# Fitting a nanobody to molybdopterin synthase

Let's begin with a tryptophan. It sits on a strand of our target, the molybdopterin synthase catalytic subunit from a Leptospiraceae bacterium, and side chains of our starting nanobody gather around its ring.

Here is the target: MKPFETAVKNPTIYARISDQALDSGELDRFCADDDRSGGQVLFRGVVRGSADGRAVARLEYEVHEAIAVNTMRTILQEVAASSALHFAGAIHRGGVVLPGQPAVLVLTAARHRRAAYQANEAIIHRIKHEAPIWKKEVFVDGTHRWGHNCEH

And here is the starting binder: QVQLQESGGGLVQAGGSLRLSCAKSGRGFSISLMGWFRQAPGKEREFVAAIIWSNGRTNYADSVKGRFTILRDKGMNTAYLQMNSLEPEDTAVYYCAAKVGFRDSSAGAIFWGQGTQVTVSS

Predicted structure:
């Protein structure tokens, strides 16, 4: 074991599933007084009011919290390591999410903005494709479908 | 055009084994994640297991860890759920689910199979 892992270079990782409205402040606190990170990037994935021309009443996320958190944490750890991040965090909603509400937040912090941006994009891409978080779209006309691609 | 076909369900005695299969059809799409959910009568559907297609990393619900194994065959676009040491509490309809992506697409669509019944008698 290294006697003192360079803790300022070890990224802080934060992953959570929330059944409550998301608050970016939950992530921001990990970057408070961080004078090492010149680039901090927050992604907010917001539920749109329509999908494929159909009015959306709500999204319902089916999520096993512990499994989803472990998957998200693994993604965050791997991207943070490859991108030399100081912080990588993600919070995803479970349950019912209404149009206009955020379903996911991802915050990355790095020495410079390019690494923070690139890492943020990689994290959300992998969460959407690898995490066992299942979206059901419920439309105003009472019909539903499971999952549809987000064009982000 | 993507379809998931489950097979392998049936009746088995407690302590026995079953192997479920889920084959994805439809061209132009690649699998990113495949998994299994189950729903017992009067209960909510629950997650069972999933496998990340690119690297084979797996996740299991605590209730099945150590007894169930999810496997993939990339060439056949098929996931398998090997279920050992089955208990009456495992009785449910098992649903295959997949996240599939279009090449060069930023997002994946979610598809579900029709379900296959697993009944474990005591």
């Amino acid at each position: 074991m290294k006697p003192f892992e360079t803790a300022v270079k070890n990224p802080t990782i934060y992953a959570r599933i929330s059944d409550q409205a998301l608050d970016s402040g939950e992530l921001d606190r990990f970057c408070a007084d961080d004078d090492r990170s010149g680039g901090q990037v927050l992604f907010r994935g917001v539920v749109r009011g329509s999908a494929d021309g159909r009015a959306v009443a709500r999204l319902e996320y089916e999520v096993h919290e512990a499994i989803a958190v472990n998957t998200m944490r693994t993604i965050l750890q791997e991207v943070a390591a490859s991108s030399a991040l100081h912080f990588a965090g993600a919070i995803h909603r479970g349950g019912v999410v209404l149009p206009g509400q955020p379903a996911v937040l991802v915050l990355t912090a790095a020495r410079h903005r390019r690494a923070a941006y690139q890492a943020n994009e990689a994290i959300i891409h992998r969460i959407k494709h690898e995490a066992p978080i299942w979206k059901k779209e419920v439309f105003v006309d009472g019909t539903h479908r499971w999952g549809h691609n987000c064009e982000h | 055009q993507v379809q998931l076909q489950e097979s392998g369900g049936g009746l088995v005695q407690a302590g026995g084994s079953l192997r479920l299969s889920c084959a994805k059809s439809g061209r132009g799409f690649s699998i990113s994640l495949m998994g299994w959910f189950r729903q017992a009568p009067g209960k909510e559907r629950e997650f069972v297991a999933a496998i990340i297609w690119s690297n084979g990393r797996t996740n299991y619900a605590d209730s099945v860890k150590g007894r169930f194994t999810i496997l993939r065959d990339k060439g056949m676009n098929t996931a398998y759920l090997q279920m050992n040491s089955l208990e009456p509490e495992d009785t449910a309809v098992y649903y295959c689910a997949a996240k599939v992506g279009f090449r060069d697409s930023s997002a994946g669509a979610i598809f579900w199979g029709q379900g296959t019944q697993v009944t474990v008698s005591s």

Nothing here comes from an experiment: structures and binding effects alike are computed predictions. Numbering runs sequentially along each chain and follows no antibody scheme.

At the outset, binder Leu33, Phe37, Ala97, Lys99 and Ile110 surround target Trp134. Each step mutates the incumbent, our best design so far, and a variant takes over only if it scores above it.

## Step 1

We try p.Ile52Tyr in CDR2 and p.Ile110Met in CDR3. Ile52 rests against target Glu130, and Ile110 against target Trp134 and Gly147.

The pair scores below the incumbent. No reliable binding pose emerges, so contacts cannot tell us why.

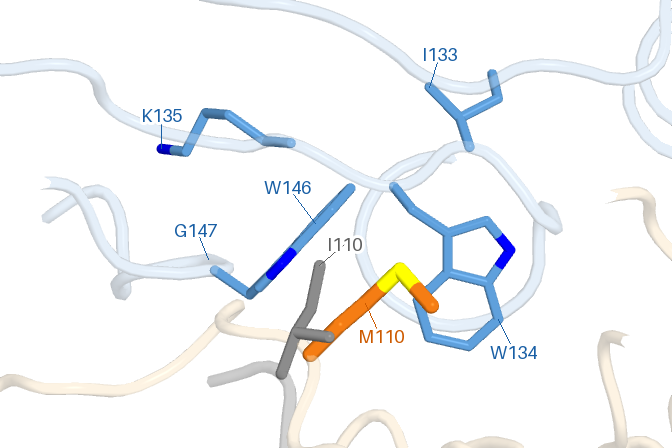
Here p.Ile110Met is overlaid on the earlier pose, with the old side chain gray, the new one orange, and target residues, including Trp134 and Gly147, blue. The close-ups each come from a single predicted structure, whose polar contacts are dashed; the text counts only contacts that most of the models share.

## Step 2

Both mutations lie in CDR3: p.Gly101Arg and p.Ile110Glu. Gly101 has no stable partner, while Ile110 meets target Trp134 and Gly147.

This variant scores far above the incumbent and replaces it. Arg101 reaches target His129. Glu110 keeps the old packing and adds a hydrogen bond to the backbone of target Lys135. Either new contact could explain the gain.

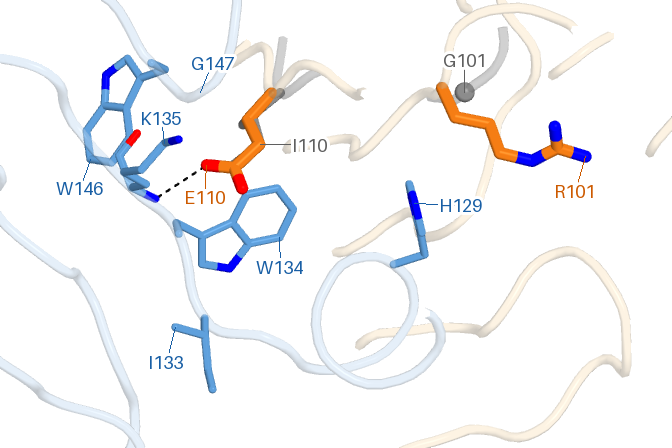
We see p.Ile110Glu and p.Gly101Arg with target His129, Trp134 and Lys135.

## Step 3

Now take p.Leu33Asn in CDR1, with p.Phe102Tyr and p.Ala109Gly in CDR3. Leu33 lies against target Glu130 and Trp134. Phe102 grazes target His148, and Ala109 target Gly147 and His148.

Together they score far below the incumbent. Asn33 still meets the tryptophan and hydrogen-bonds to the backbone of target Glu130, but binder Ser106 loses its backbone bond to target His129. Perhaps a polar amide is a poor substitute for hydrocarbon beside that ring, though the other mutations may contribute.

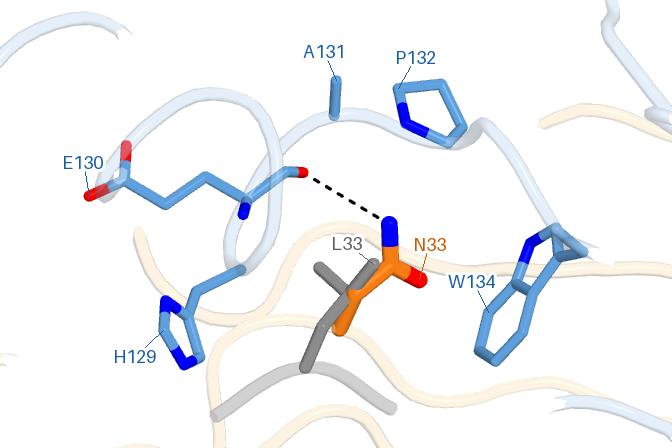
This is p.Leu33Asn beside target Glu130 and Trp134.

## Step 4

In CDR3, p.Ser106Thr adds a methyl group to a residue whose backbone hydrogen-bonds to target His129.

It scores about level with the incumbent, which stays. Thr106 keeps the bond and also leans on target His125, so an extra contact need not mean a better design.

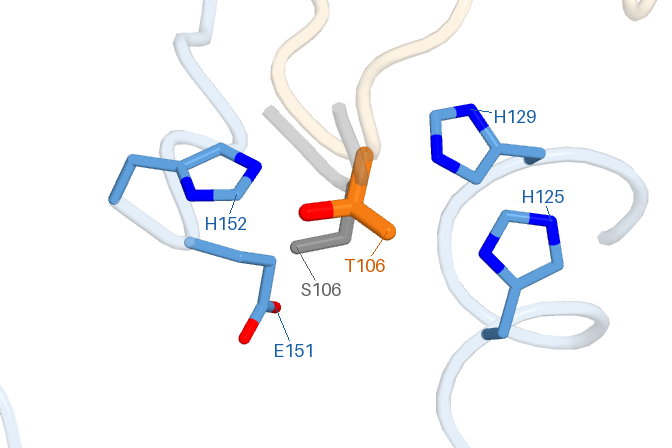
Target His125 and His129 appear with p.Ser106Thr.

## Step 5

Consider p.Leu33Gln in CDR1 and p.Ile52Thr in CDR2. Both old residues touch target Glu130, and Leu33 also meets target Trp134.

The result scores far below the incumbent, without a trustworthy pose. An amide at position 33 is again a suspect, but so is the shorter side chain at 52.

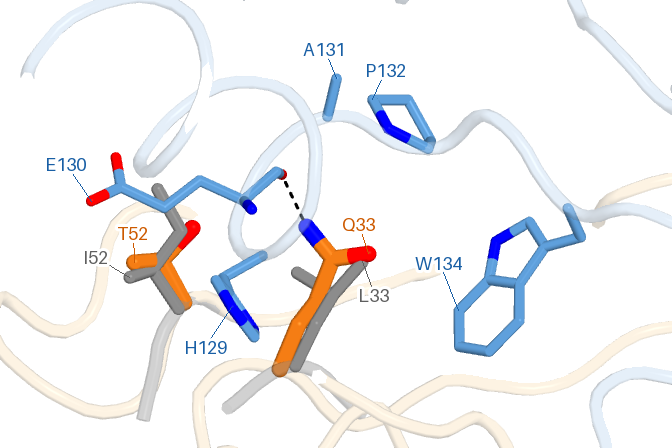
Here are p.Leu33Gln and p.Ile52Thr with target Glu130, Pro132 and Trp134.

## Step 6

Each CDR changes, through p.Leu33Val, p.Arg57Asp and p.Ser106Thr. Leu33 contacts target Glu130 and Trp134, and Ser106 bonds to target His129. Arg57 forms a salt bridge with target Glu78 but sits near the like charge of target Arg126.

The trio scores above the incumbent and is carried forward. The pose shifts: Val33 keeps leucine's partners, Asp57 meets target Ile67, and Thr106 packs against target Ala122 and His125, hydrogen-bonding to the latter. In the binder's framework, Glu44 gains a salt bridge to target Lys136, while Phe47 leaves target His64 and Ile67. Relieved repulsion and the new seating may both help, but we cannot credit any single mutation.

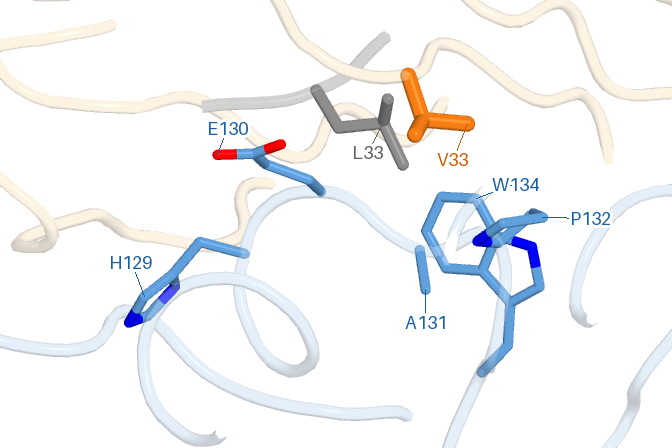
This view shows p.Leu33Val with target Glu130 and Trp134.

## Step 7

With p.Thr58Ala, we trim a CDR2 residue that only brushes target Ile67.

Alanine scores above threonine, giving us a new incumbent. The contact remains just as faint, so although the gain belongs to this mutation, the interface doesn't explain it.

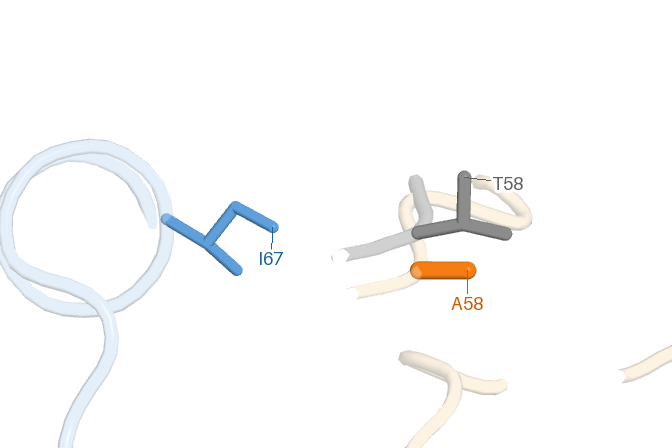
Target Ile67 is drawn beside p.Thr58Ala.

## Step 8

We add bulk with p.Asp57Trp in CDR2 and p.Gly108Leu in CDR3. Asp57 rests on target Ile67, and Gly108 skims target His129.

The variant scores below the incumbent. Trp57 finds target Asn70 and Leu108 finds target His148, but binder Thr106 loses its hold on target Ala122, His125 and Arg126. The new packing probably fails to repay that loss along the helix.

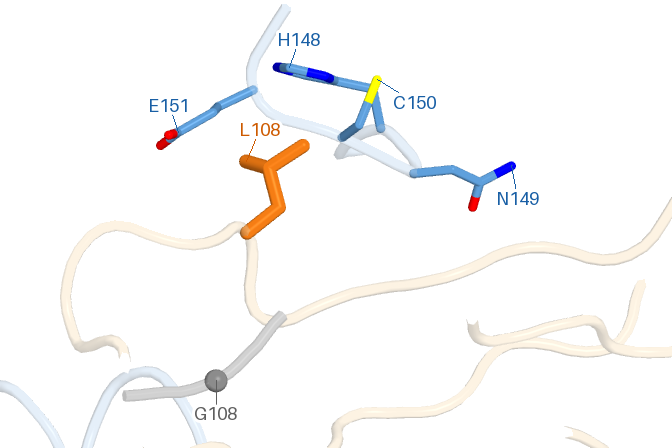
For p.Gly108Leu, the old binder is overlaid on the new pose near target His148 and Asn149.

## Step 9

Within CDR3, we combine p.Arg101Gln and p.Gly108Tyr. Arg101 now lies against target Arg126, despite their like charges, and forms a salt bridge with target Glu130. Gly108 lightly touches target His129.

This pair scores below the incumbent too. Gln101 offers a hydrogen bond in place of the salt bridge, Tyr108 meets target His148 and Asn149, and binder Thr106 again loses its helix contacts. The missing charge may matter, or bulk at 108 may draw the loop away.

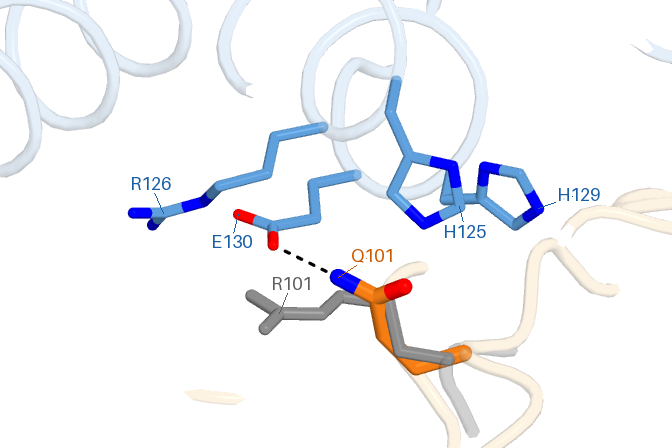
We see p.Arg101Gln with target Arg126 and Glu130.

## Step 10

Here p.Ala109Gly comes alone, at a CDR3 position that hardly reaches target His129.

The two designs score about the same, and we keep alanine. Gly109 makes only glancing contacts with target His129, Cys150 and Glu151, suggesting that the methyl group contributes little.

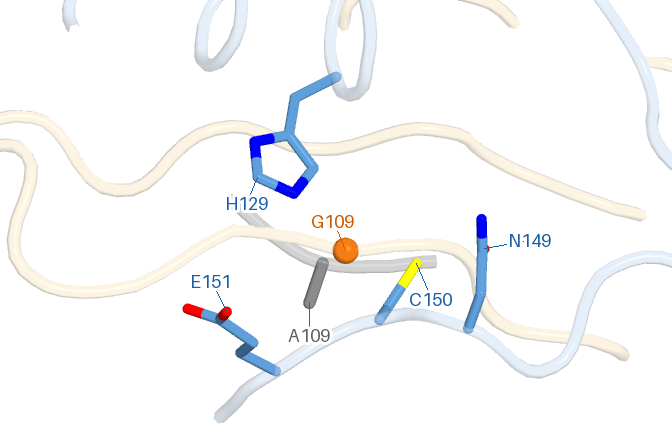
This is p.Ala109Gly near target His129, Cys150 and Glu151.

## Step 11

In CDR2 we try p.Asn55Gln and p.Ala58Trp. The old residues graze target Asn70 and Ile67, respectively.

Their replacements score far below the incumbent. Gln55 has no lasting partner, Trp58 scarcely reaches target Ile67, and binder Thr106 slips off target Arg126. These modest changes leave the drop largely unexplained, although a preference for small residues at 58 would also fit step 7.

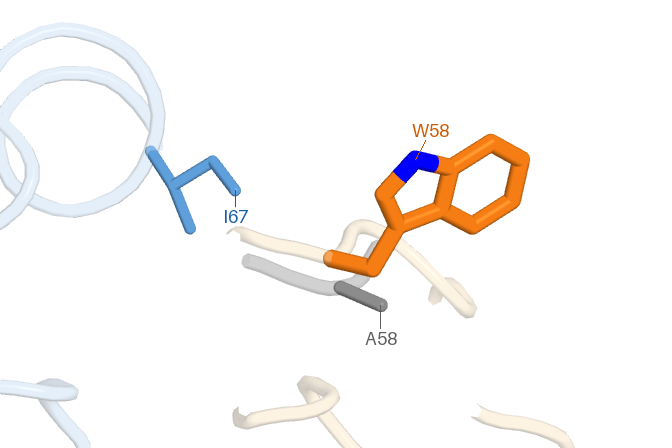
Here p.Ala58Trp appears with target Ile67.

## Step 12

Turn to CDR1, with p.Ser32Lys and p.Gly35Ala. Ser32 hydrogen-bonds to the backbone of target His129 and touches target Glu130. Gly35 just brushes target Trp134.

The variant scores roughly even with the incumbent and is set aside. Ala35 now packs against the tryptophan. Lys32 keeps the glutamate contact but lacks the hydrogen bond, and binder Arg101 stops packing against that glutamate. Gains and losses may cancel.

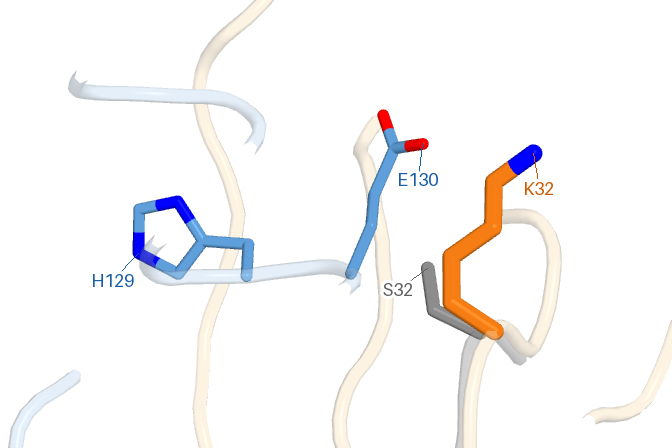
Target His129 and Glu130 accompany p.Ser32Lys.

## Step 13

Next come p.Ala50Val in CDR2 and p.Lys99Asn in CDR3. Both old residues contact target Trp134. Lys99 also lies along target His129 and hydrogen-bonds to the backbone of target Lys128 and Ile133.

This design scores far below the incumbent, and its placement is uncertain. Asparagine may be too short to reach those backbone groups, or valine may crowd the tryptophan.

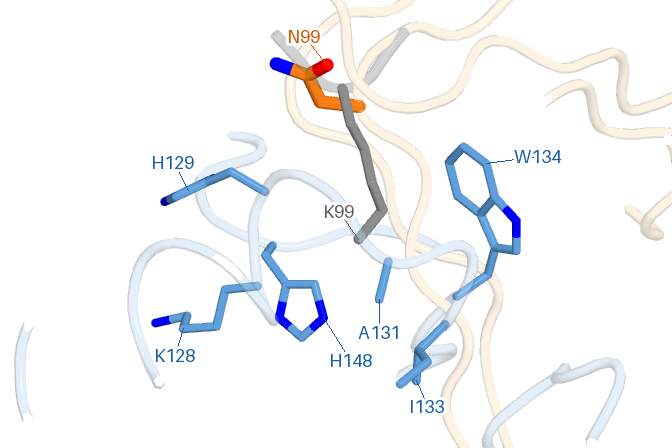
Overlaid on the earlier pose, p.Lys99Asn appears with target Lys128, Ile133 and Trp134.

## Step 14

Back in CDR1, we try p.Ser32Asn and p.Gly35Leu. Recall that Ser32 contacts target His129 and Glu130, while Gly35 skims target Trp134.

The combination scores far below the incumbent, with no dependable pose. Since alanine appears tolerated at 35, leucine may overfill the space, though we cannot clear Asn32.

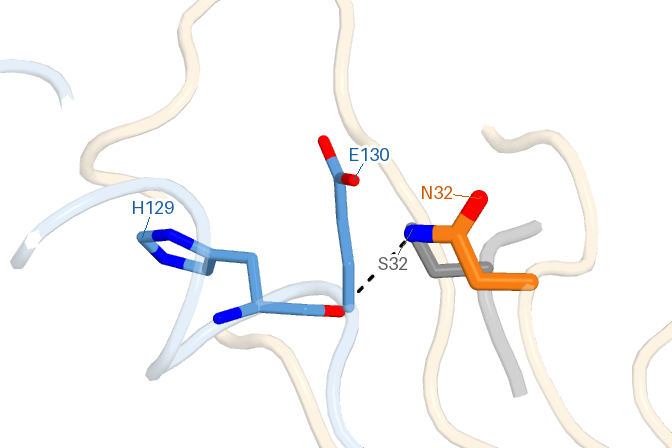
This view shows p.Ser32Asn with target His129 and Glu130.

## Step 15

Now p.Gly35Phe in CDR1 joins p.Val100Asn and p.Thr106Gln in CDR3. Gly35 and Val100 graze target Trp134 and His129, respectively, while Thr106 engages target Ala122, His125 and Arg126.

These score far below the incumbent. Phe35 reaches target Pro132 and Trp134, and the Asn100 backbone bonds to target His129. However, binder Val33 leaves the tryptophan, and Gln106 has no steady partner. Crowding at the ring and detachment from the helix are both plausible costs.

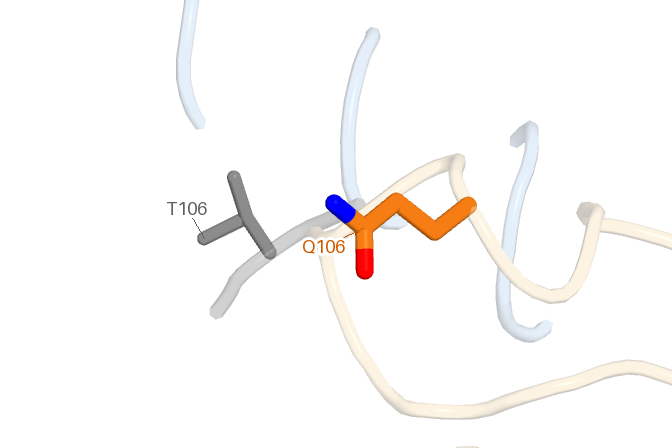
For p.Thr106Gln, the old binder is overlaid on the new pose, with no target residue near enough to draw.

## Step 16

We combine p.Gly35Gln in CDR1 with p.Ile52Tyr and p.Asn59Glu in CDR2. Gly35 borders target Trp134, Ile52 rests on target Ile67 and Pro132, and Asn59 on target His64 and Ile67.

Scoring far below the incumbent, this variant yields no convincing pose. Larger side chains at 35 or 52 may obstruct the fit, and the new charge's effect is unknown.

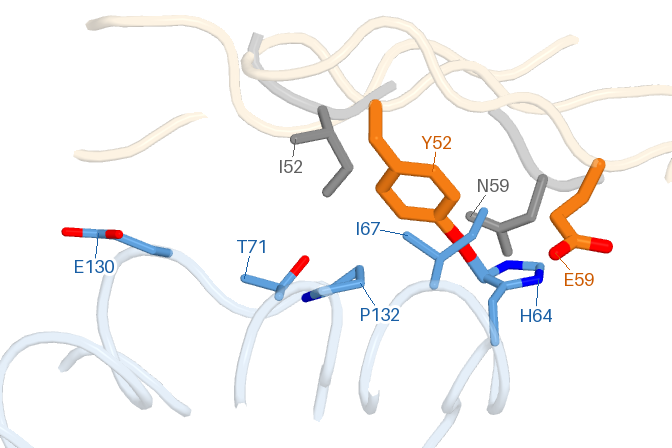
Here are p.Ile52Tyr and p.Asn59Glu with target His64, Ile67 and Pro132.

## Step 17

Take p.Val33Leu in CDR1, with p.Arg101Val and p.Glu110Ile in CDR3. Val33 touches target Glu130 and Trp134, Arg101 meets target Arg126 and Glu130, and Glu110 lies against the tryptophan.

The variant scores below the incumbent. Leu33 packs against target Pro132 and Trp134, while Ile110 meets target Gly147 and bonds through its backbone to target Asn149. Val101 only brushes target His129, and binder Thr106 trades its helix contacts for a backbone bond to target His125. Losing the salt bridge at 101 and the helix packing may account for the decline.

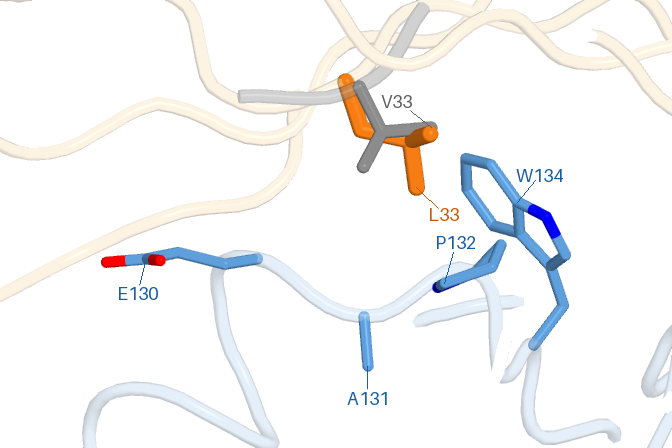
We see p.Val33Leu with target Glu130, Pro132 and Trp134.

## What this target wants

Our best design comes from step 7: QVQLQESGGGLVQAGGSLRLSCAKSGRGFSISVMGWFRQAPGKEREFVAAIIWSNGDANYADSVKGRFTILRDKGMNTAYLQMNSLEPEDTAVYYCAAKVRFRDSTAGAEFWGQGTQVTVSS

It carries p.Leu33Val, p.Arg57Asp, p.Thr58Ala, p.Gly101Arg, p.Ser106Thr and p.Ile110Glu. It scores far above the start, with a confidently predicted interface.

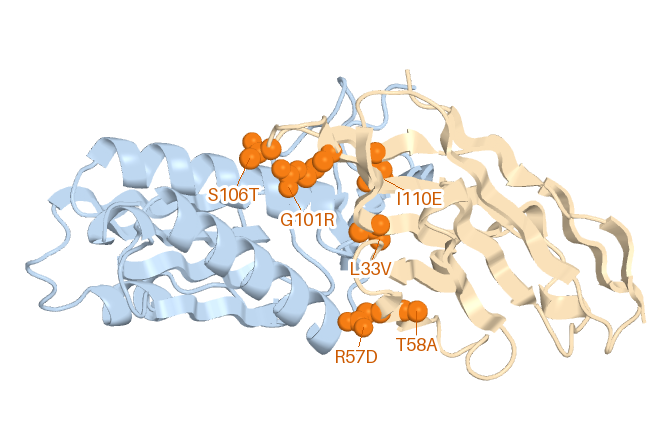
The whole complex shows the target in pale blue and the binder in pale orange, with side chains that differ from the start as orange spheres.

The predictions favor a snug, largely nonpolar lining around target Trp134, supplied by binder Val33, Phe37, Phe47, Ala50 and Ala97, with Lys99 and Glu110 alongside. Nearby, binder Phe37, Arg45 and Trp112 meet target Trp146, while binder Ile52, Asp57 and Asn59 cover target Ile67.

Around that core, they favor well-placed polar groups on the binder: a long Lys99 and a small Ser32 for the target backbone, Arg101 for target Glu130, Glu44 for target Lys136, and Thr106 for target His125.

They disfavor variants with amides at binder position 33, anything larger than alanine at 35, tyrosine at 52, or bulk at 58 or 108. Those warnings come from combined mutations, so they remain inferences; only alanine at 58 improves the design in isolation. Above all, the predictions favor leaving the tryptophan room while keeping CDR3 against the neighboring helix.